Biochemist: This site on a bacterial metal dependent phosphohydrolase mixes acidic side chains, exposed loop backbone and aromatic rings. A binder has to cover the greasy parts while making up for the water it strips from the polar ones.

The target sequence is: MTSNAWNRDLFAKAWHFVTLKHSGQTYGGRLPEQQIEYINHLSSVAMEAMWILGNSTETYHADLFVQCALLHDTLEDTATEYAELQDIFGPEVAAGVLALTKNKTLPDKNQQMLDSLQRIRQQPREVWMVKMADRVTNLYHPPFYWDKNKIAAYRAEAQVIYDHLAEADALMAQRLAEKIEAYQAFL

The starting design, a 65-residue minibinder, is: DDDDDDDDEFFFKFREFQFQINQLVAKKGSVENLSPDEKAYYKKFKARGKIFQKKAKKRAARYFK

The two are predicted to dock like this:
């Protein structure tokens, strides 16, 4: 039995899809002149997932983890449809991505985060780990235009994610905890 | 007319609409299982998705959450 090997063709399928769906999207970098292609974020989340697969003592559904990592923002940040994900990637991937998508009809960010965390906890643990990996990558460095209040609030929100999802995997939880601690340096 | 201000409201409303549609389809299992009124609502979503995609190409992505 291969432990946590992921399928290269399934990776490539999701990678191709997200390069098209997120084409032309950028986010602000560490310096004022930097605009970074969105694929950099998606690849970073996939890299965190693949590192866990290669180093964890637990066996996971590797392709679910990797594909959800790549696809996690398609329902949030593109016009991608749930039915489209379900058809192309199957019901388990589509459900994971939907759980990772915030319900913007809720009145504030705390409610949106708690709602999303509750839905994520009803998914396989790989989806919990995608949420943590996503936050890990977002804690690498704040964008240049955030003030200290936003940085502090973002760090506090990362702790809420940790408190709800940390039991999914010890290595993933340790990684997130280390990034939360290190984020203090930007305050 | 500032494109960013109008676009912020458009993106916010689209995100609400998108979530409602996606949740509905997930609950029903497929688009084919939608009622006629739900299919009409779905058609409105698809039309706005084309506008969304066009606008999203002109705008920096929002920062990570």
């Amino acid at each position: 039995m291969t432990s946590n090997a992921w399928n290269r063709d399934l990776f490539a399928k999701a990678w191709h899809f997200v390069t098209l769906k997120h084409s032309g999207q950028t986010y602000g970098g560490r310096l004022p002149e930097q605009q970074i292609e969105y694929i950099n974020h998606l690849s970073s989340v996939a890299m965190e997932a693949m590192w866990i697969l290669g180093n964890s003592t637990e066996t996971y559904h590797a392709d679910l983890f990797v594909q959800c990592a790549l696809l996690h923002d398609t329902l949030e940040d593109t016009a991608t449809e749930y039915a489209e994900l379900q058809d192309i990637f199957g019901p388990e991937v589509a459900a994971g991505v939907l759980a990772l998508t915030k319900n913007k009809t809720l009145p504030d960010k705390n409610q949106q985060m708690l709602d999303s965390l509750q839905r994520i906890r009803q998914q396989p643990r790989e989806v919990w780990m995608v949420k943590m990996a996503d936050r890990v990558t977002n804690l690498y460095h704040p964008p240049f235009y955030w003030d200290k209040n936003k940085i502090a609030a973002y760090r506090a929100e990362a702790q809420v994610i940790y408190d709800h999802l940390a039991e999914a995997d010890a290595l993933m939880a340790q990684r997130l905890a280390e990034k939360i601690e290190a984020y203090q340096a930007f305050l | 007319d500032d494109d960013d201000d109008d676009d912020d409201e458009f993106f916010f409303k689209f995100r609400e609409f998108q979530f409602q549609i996606n949740q509905l389809v997930a609950k029903k299992g497929s688009v084919e299982n939608l009622s006629p009124d739900e299919k009409a609502y779905y058609k409105k979503f698809k039309a706005r998705g084309k506008i969304f995609q066009k606008k999203a190409k002109k705008r920096a992505a929002r920062y990570f959450k």

What kind of evidence do we have?

Structural biologist: Every structure and binding effect here is predicted by computation, and none is measured in a laboratory. The binder presents two helices and a C-terminal tail to the target. Each mutant is built on the current lead, the best design so far, and compared with it.

Biochemist: I need a binder at least as good as the start. Does F19Y/V31P clear that bar?

Structural biologist: Yes, it is predicted to match it. On the binder's first helix, Phe19 lies against target Thr101, Lys102, Asn103 and Arg119, while tyrosine keeps only Lys102 and Asn103. In the binder's connecting loop, Pro31 settles against target Ala83. A ring with an added hydroxyl seems tolerable at 19 in this pairing, but neither swap is kept.

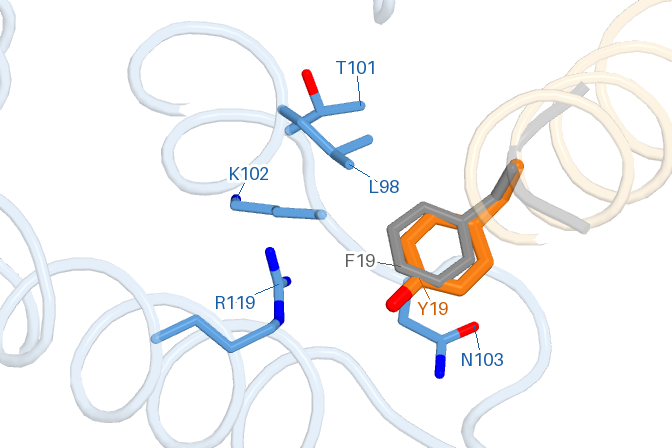
F19Y is shown with the old side chain in gray, the new one in orange, and target Leu98, Thr101, Lys102, Asn103 and Arg119 in blue. In every panel, a dashed line is a polar contact in that particular model; the text counts only contacts that most of the models share.

Biochemist: Is the binder improved by F52T?

Structural biologist: It appears not; predicted binding worsens. Phe52, on the binder's second helix, covers target Asp77, Thr78 and Ala79. The mutant cannot be placed reliably, so its contacts are unknown, but threonine plausibly offers too little nonpolar surface for that loop. Phe52 stays.

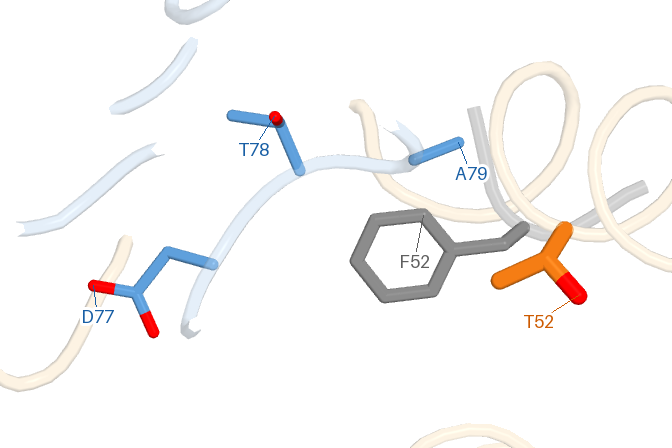
F52T is shown beside target Asp77, Thr78 and Ala79.

Biochemist: Is A61V likely to harm binding?

Structural biologist: No, it is predicted to help. Ala61, in the binder's tail, touches target Tyr38 and forms a backbone-to-backbone hydrogen bond with target Thr26. Valine keeps both and also reaches target Gln25 and Asp77, so its branched side chain probably fills spare room. This mutant becomes the current lead.

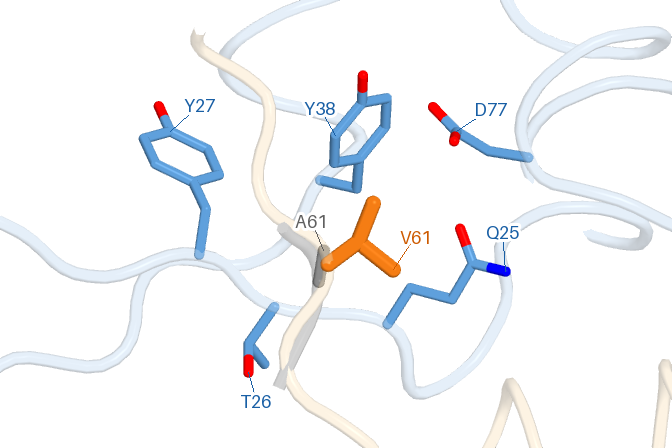
A61V is shown among target Gln25, Thr26, Tyr27, Tyr38 and Asp77.

Biochemist: Should F19L/R59M go into the affinity-maturation round?

Structural biologist: No; it seems to undermine predicted binding severely. Leucine removes the binder's ring beside target Thr101 to Asn103, and methionine replaces a tail arginine that only grazes target Gln25 and Thr26. The mutant has no trustworthy placement. I suspect the lost ring, though the swaps are not separated, and both are dropped.

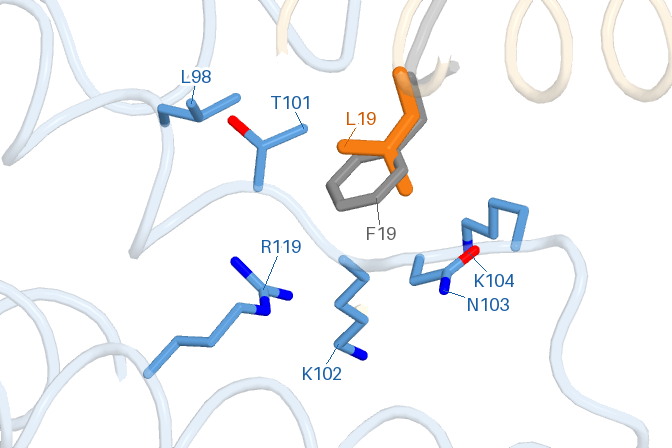
F19L is shown with target Leu98, Thr101 to Lys104, and Arg119.

Biochemist: How does F64Y alter the interaction with the target?

Structural biologist: It leaves the predicted strength essentially unaltered. Either ring at this tail position nestles against target Asn138, Pro143, Trp146 and Tyr154. The hydroxyl adds a hydrogen bond to the backbone of target Gly28, which may only repay the cost of shedding water. The current lead stands.

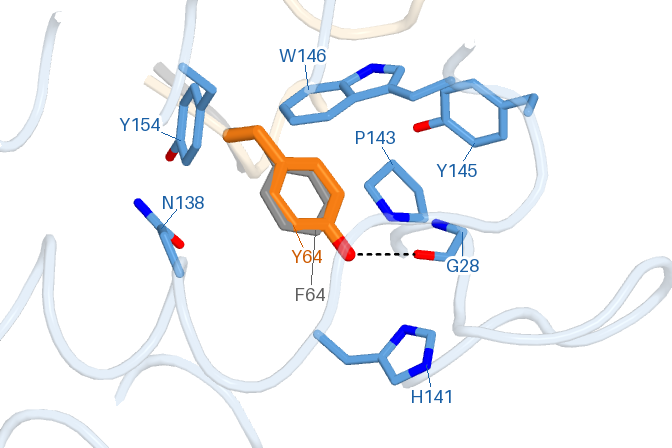
F64Y is shown with target residues including Gly28, Asn138, Pro143, Trp146 and Tyr154.

Biochemist: I'm thinking about K46R/Y63L/F64Y. Worth it?

Structural biologist: Probably, yes. A gain in binding is predicted. On the binder's second helix, Arg46 forms a salt bridge with target Glu81, which lysine makes in the starting model but not in the current lead. In the tail, Leu63 keeps tyrosine's contacts with target Tyr27, Tyr38, His41 and Asn138, and Tyr64 keeps phenylalanine's neighbors. Since F64Y alone looks neutral, the gain probably involves the other swaps or the combination. All three are carried forward.

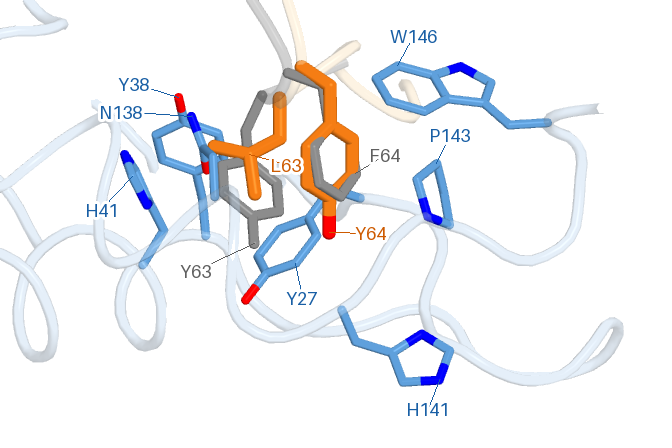
F64Y and Y63L are shown with target Tyr27, Tyr38, His41, Asn138, His141, Pro143 and Trp146.

Biochemist: Is E16D/F19Q/A60P at least as good as the current lead?

Structural biologist: No, it is predicted to fall far short. Binder Phe19 spans target Leu98, Thr101 to Asn103, and Arg119, whereas glutamine retains only Asn103. The binder's shorter Asp16 loses target Lys104, and Pro60 remains as peripheral as alanine. Suspicion again falls on the missing ring, without isolating it. None of these is kept.

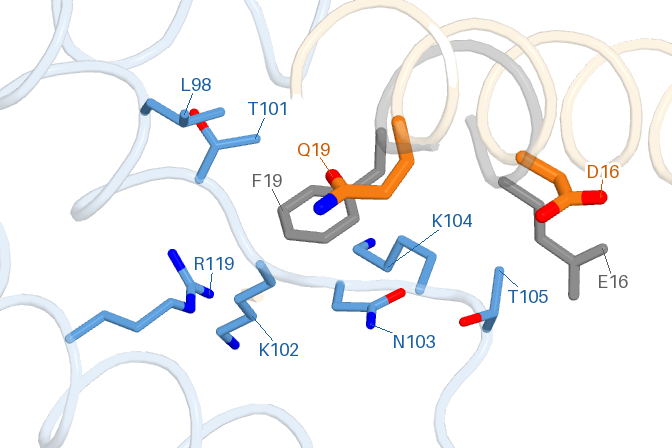
F19Q and E16D are shown with target Leu98, Thr101 to Thr105, and Arg119.

Biochemist: Does D5E improve the binder?

Structural biologist: It appears not; predicted binding hardly changes. Near the start of the binder's first helix, neither acid makes lasting contact with the target, so the extra methylene presumably has nothing to reach. Asp5 stays.

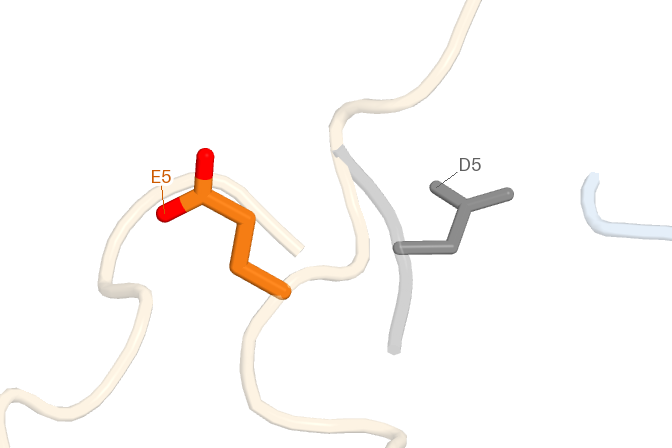
D5E is shown with the old binder laid onto the new pose and no target residue close enough to draw.

Biochemist: Is R15K/A56T likely to be harmful?

Structural biologist: No, the prediction is that it is beneficial. In the current lead's first helix, Arg15 only brushes the target. Lysine hydrogen-bonds to the backbone of target Leu75, Glu76 and Thr78, displacing binder Gln18 from Leu75. Its compact ammonium group may suit that cluster of carbonyls. On the second helix, Thr56 adds a hydrogen bond to target Gln25. Neither swap can take sole credit, and both enter the current lead.

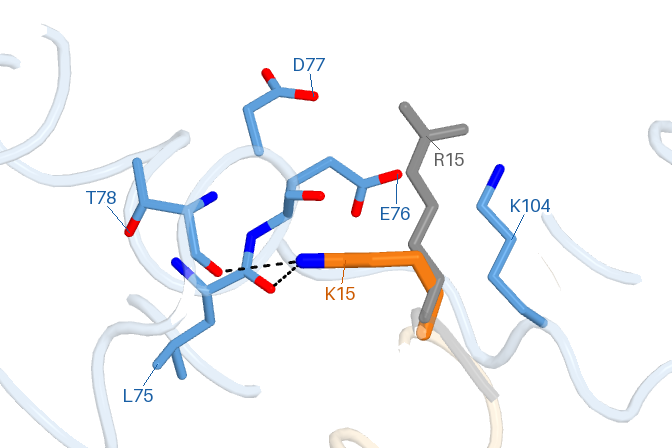
R15K is shown with target Leu75, Glu76, Asp77, Thr78 and Lys104.

Biochemist: Does T56M/A60P/R62D belong in the affinity-maturation round?

Structural biologist: It is optional; predicted binding seems unaffected. Binder Met56 gives up the hydrogen bond to target Gln25. In the tail, Pro60 skims target Thr26 and Gln35, and Asp62 just reaches target Lys109. Binder Gln18 regains its bond to target Leu75, which might offset the loss. The current lead is unchanged.

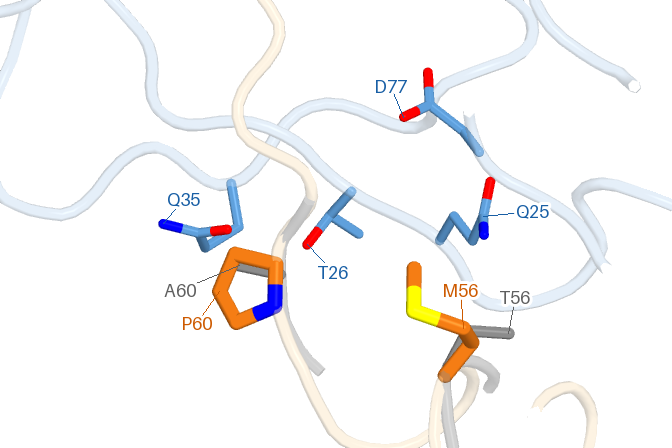
T56M and A60P are shown with target Gln25, Thr26, Gln35 and Asp77.

Biochemist: What does N22V/K57N do to the interaction?

Structural biologist: The modelled interaction is greatly diminished. Asn22, on the binder's first helix, hydrogen-bonds to the backbone of target Tyr82. Valine touches target Tyr82 and Leu98 but cannot supply that bond, and binder Gly29 also loses its backbone bond to target Gln86. Binder position 57 is marginal before and after, so losing asparagine's amide is the likelier cause. Both swaps are dropped.

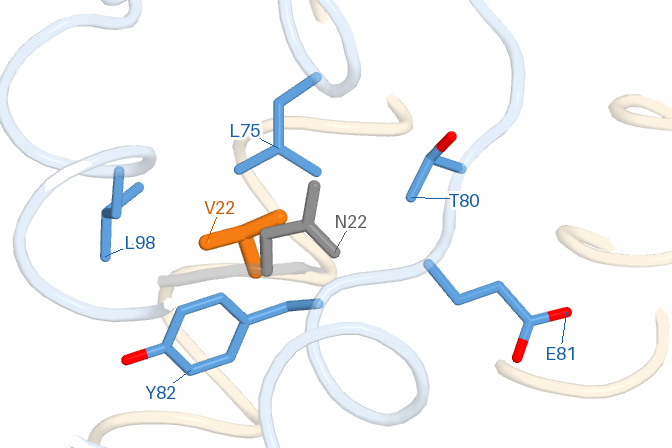
N22V is shown with target Leu75, Thr80, Glu81, Tyr82 and Leu98.

Biochemist: Would E16A/T56M be worth it?

Structural biologist: Not for binding; no change is expected. Binder Ala16 still rests against target Lys104 and Thr105, suggesting that glutamate's charge adds little there. Binder Met56 again forfeits the bond to target Gln25 without an evident penalty. Neither is adopted.

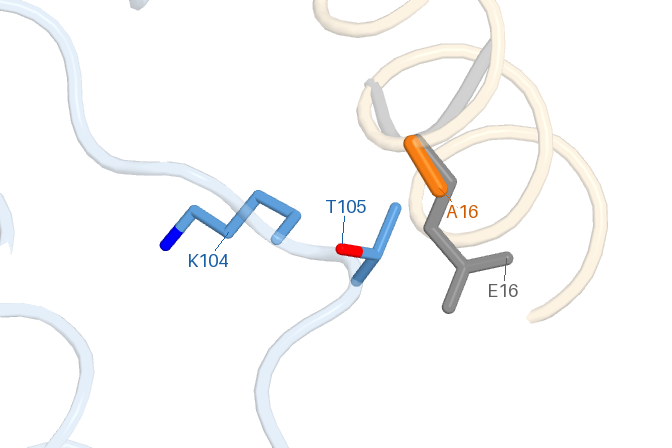
E16A is shown beside target Lys104 and Thr105.

Biochemist: Does F52H clear the bar set by the current lead?

Structural biologist: No, its predicted binding falls far below it. Histidine keeps target Thr78 but loses Asp77 and Ala79. Nearby, binder Lys15 loses its bonds to target Leu75 and Thr78, and binder Gln53 no longer leans on target Ala79. Together with the threonine mutant, this suggests that smaller, more polar side chains cannot cover this loop. Phe52 stays.

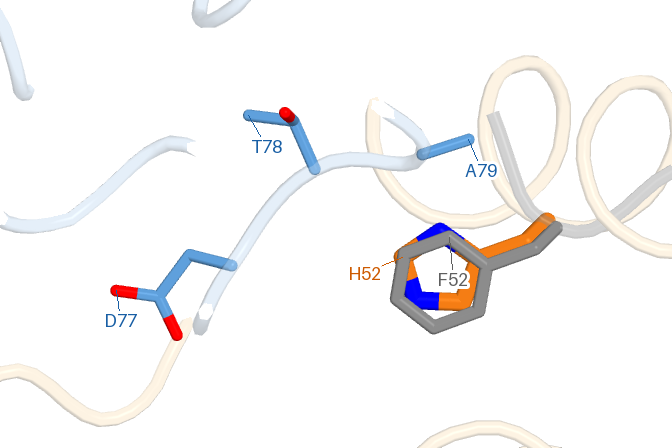
F52H is shown beside target Asp77, Thr78 and Ala79.

Biochemist: Is the binder improved by F11I/T56M?

Structural biologist: It appears not; computed binding is about the same. Position 11, on the binder's first helix, has no persistent target contact either way. Binder Met56 trades the bond with target Gln25 for contact with Asp77. Binder Lys15 exchanges its bonds to target Leu75 and Glu76 for a salt bridge with Asp77. These trades may balance, and the current lead stands.

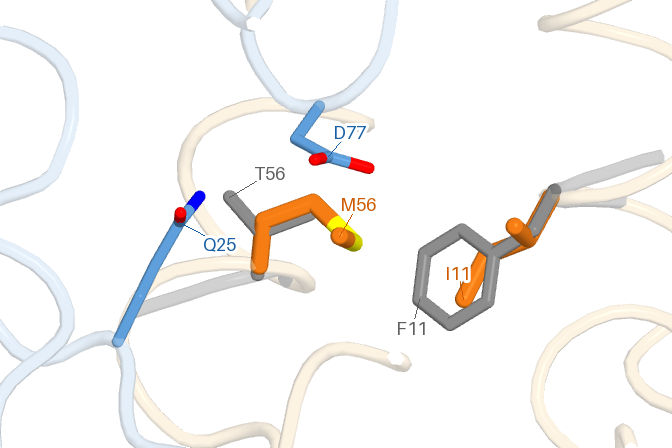
T56M and F11I are shown with target Gln25 and Asp77.

Biochemist: Is D2E likely to hurt binding?

Structural biologist: No, it is predicted to be neutral. The swap preserves the charge at the binder's N-terminal end, and neither side chain engages the target consistently. Asp2 stays.

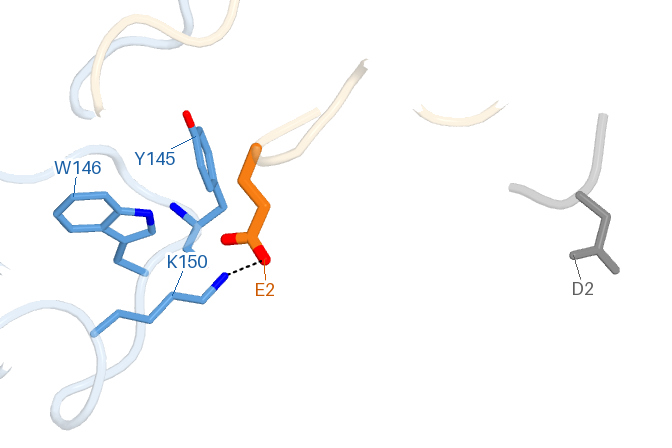
D2E is shown with the old binder laid onto the new pose, alongside target Tyr145, Trp146 and Lys150.

Biochemist: Should D3E/K43Q/T56M go into affinity maturation?

Structural biologist: No; it is predicted to weaken binding. Binder positions 3 and 43, one on each helix, have no stable target partner before or after. Met56 loses the bond to target Gln25, binder Lys15 cedes target Leu75 to binder Gln18, and binder Phe19 slips off target Leu98. T56M is tolerated in other mutants, so the contacts do not clearly explain this decline. The swaps are dropped.

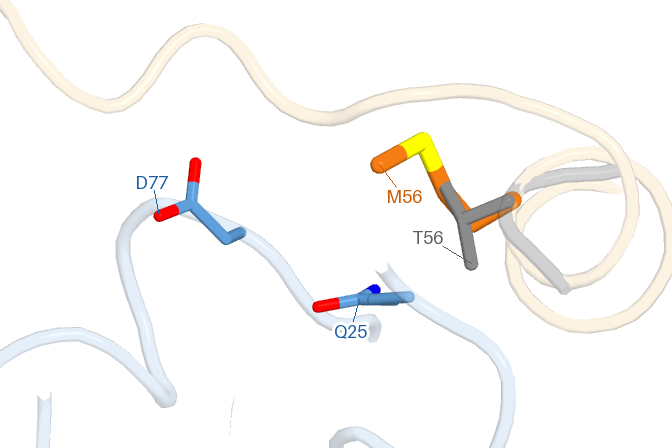
T56M is shown beside target Gln25 and Asp77.

Biochemist: How does E16A by itself alter the interaction?

Structural biologist: It leaves the modelled interaction much as it is. Alanine keeps the contacts with target Lys104 and Thr105, and this single swap supports the inference that the binder needs no carboxylate here. With no gain, Glu16 stays.

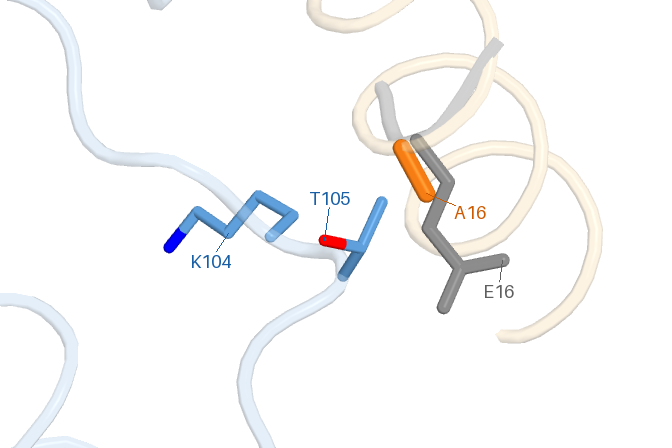
E16A is shown with target Lys104 and Thr105.

Biochemist: What about R46H/L63Y? Worth it?

Structural biologist: Probably not; binding is predicted to fall. Binder His46, shorter and mostly uncharged, replaces the salt bridge to target Glu81 with a hydrogen bond. Binder Tyr63 gains hydrogen bonds to target Asn138 and the Thr137 backbone but loses contact with Tyr38. Either swap could be responsible, and neither is kept.

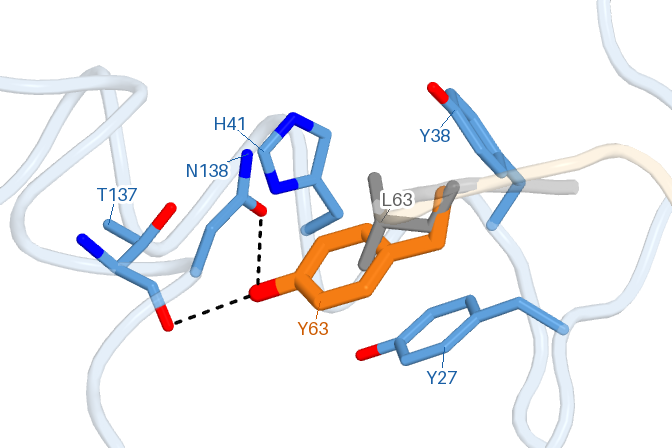
L63Y is shown with target Tyr27, Tyr38, His41, Thr137 and Asn138.

Biochemist: Which design comes out best overall?

Structural biologist: The one carrying R15K/K46R/A56T/A61V/Y63L/F64Y. It is predicted to bind far better than the start, and its interface is modelled with confidence.

Its sequence is: DDDDDDDDEFFFKFKEFQFQINQLVAKKGSVENLSPDEKAYYKKFRARGKIFQKKTKKRAVRLYK

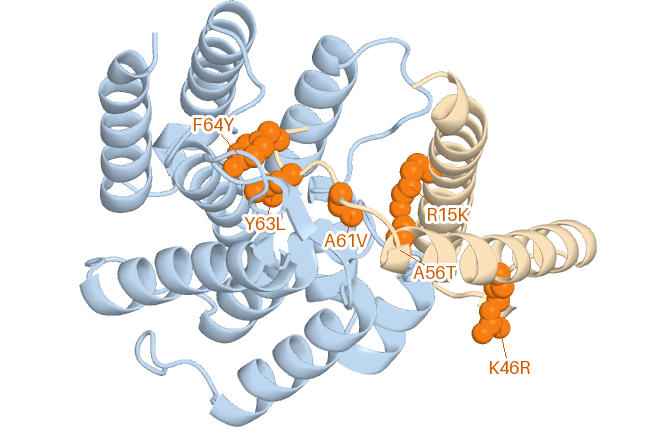
The whole final complex is shown with the target in pale blue, the binder in pale orange, and side chains that differ from the start as orange spheres.

Biochemist: So what does this target want from a binder?

Structural biologist: The predictions favor broad rings over its loops: phenylalanine at binder position 52 against target Asp77 to Ala79, and phenylalanine or perhaps tyrosine at 19 against target Thr101 to Asn103. They also favor polar partners for exposed target backbone, supplied by binder Lys15, Gln18, Asn22 and Gln53, and arginine at 46 facing target Glu81. The glutamines are never swapped, and the evidence for 15, 19, 22 and 46 comes from combined swaps.

In the binder's tail, they favor valine over alanine at 61, with leucine at 63 as part of a favorable combination and either phenylalanine or tyrosine at 64. Binder positions 16 and 56 allow some latitude, as do the outlying 2, 5 and 11. The changes to avoid, on these predictions, are a smaller polar residue at 52 and, less certainly, a nonaromatic residue at 19, the loss of the amide at 22, or histidine at 46 paired with tyrosine at 63.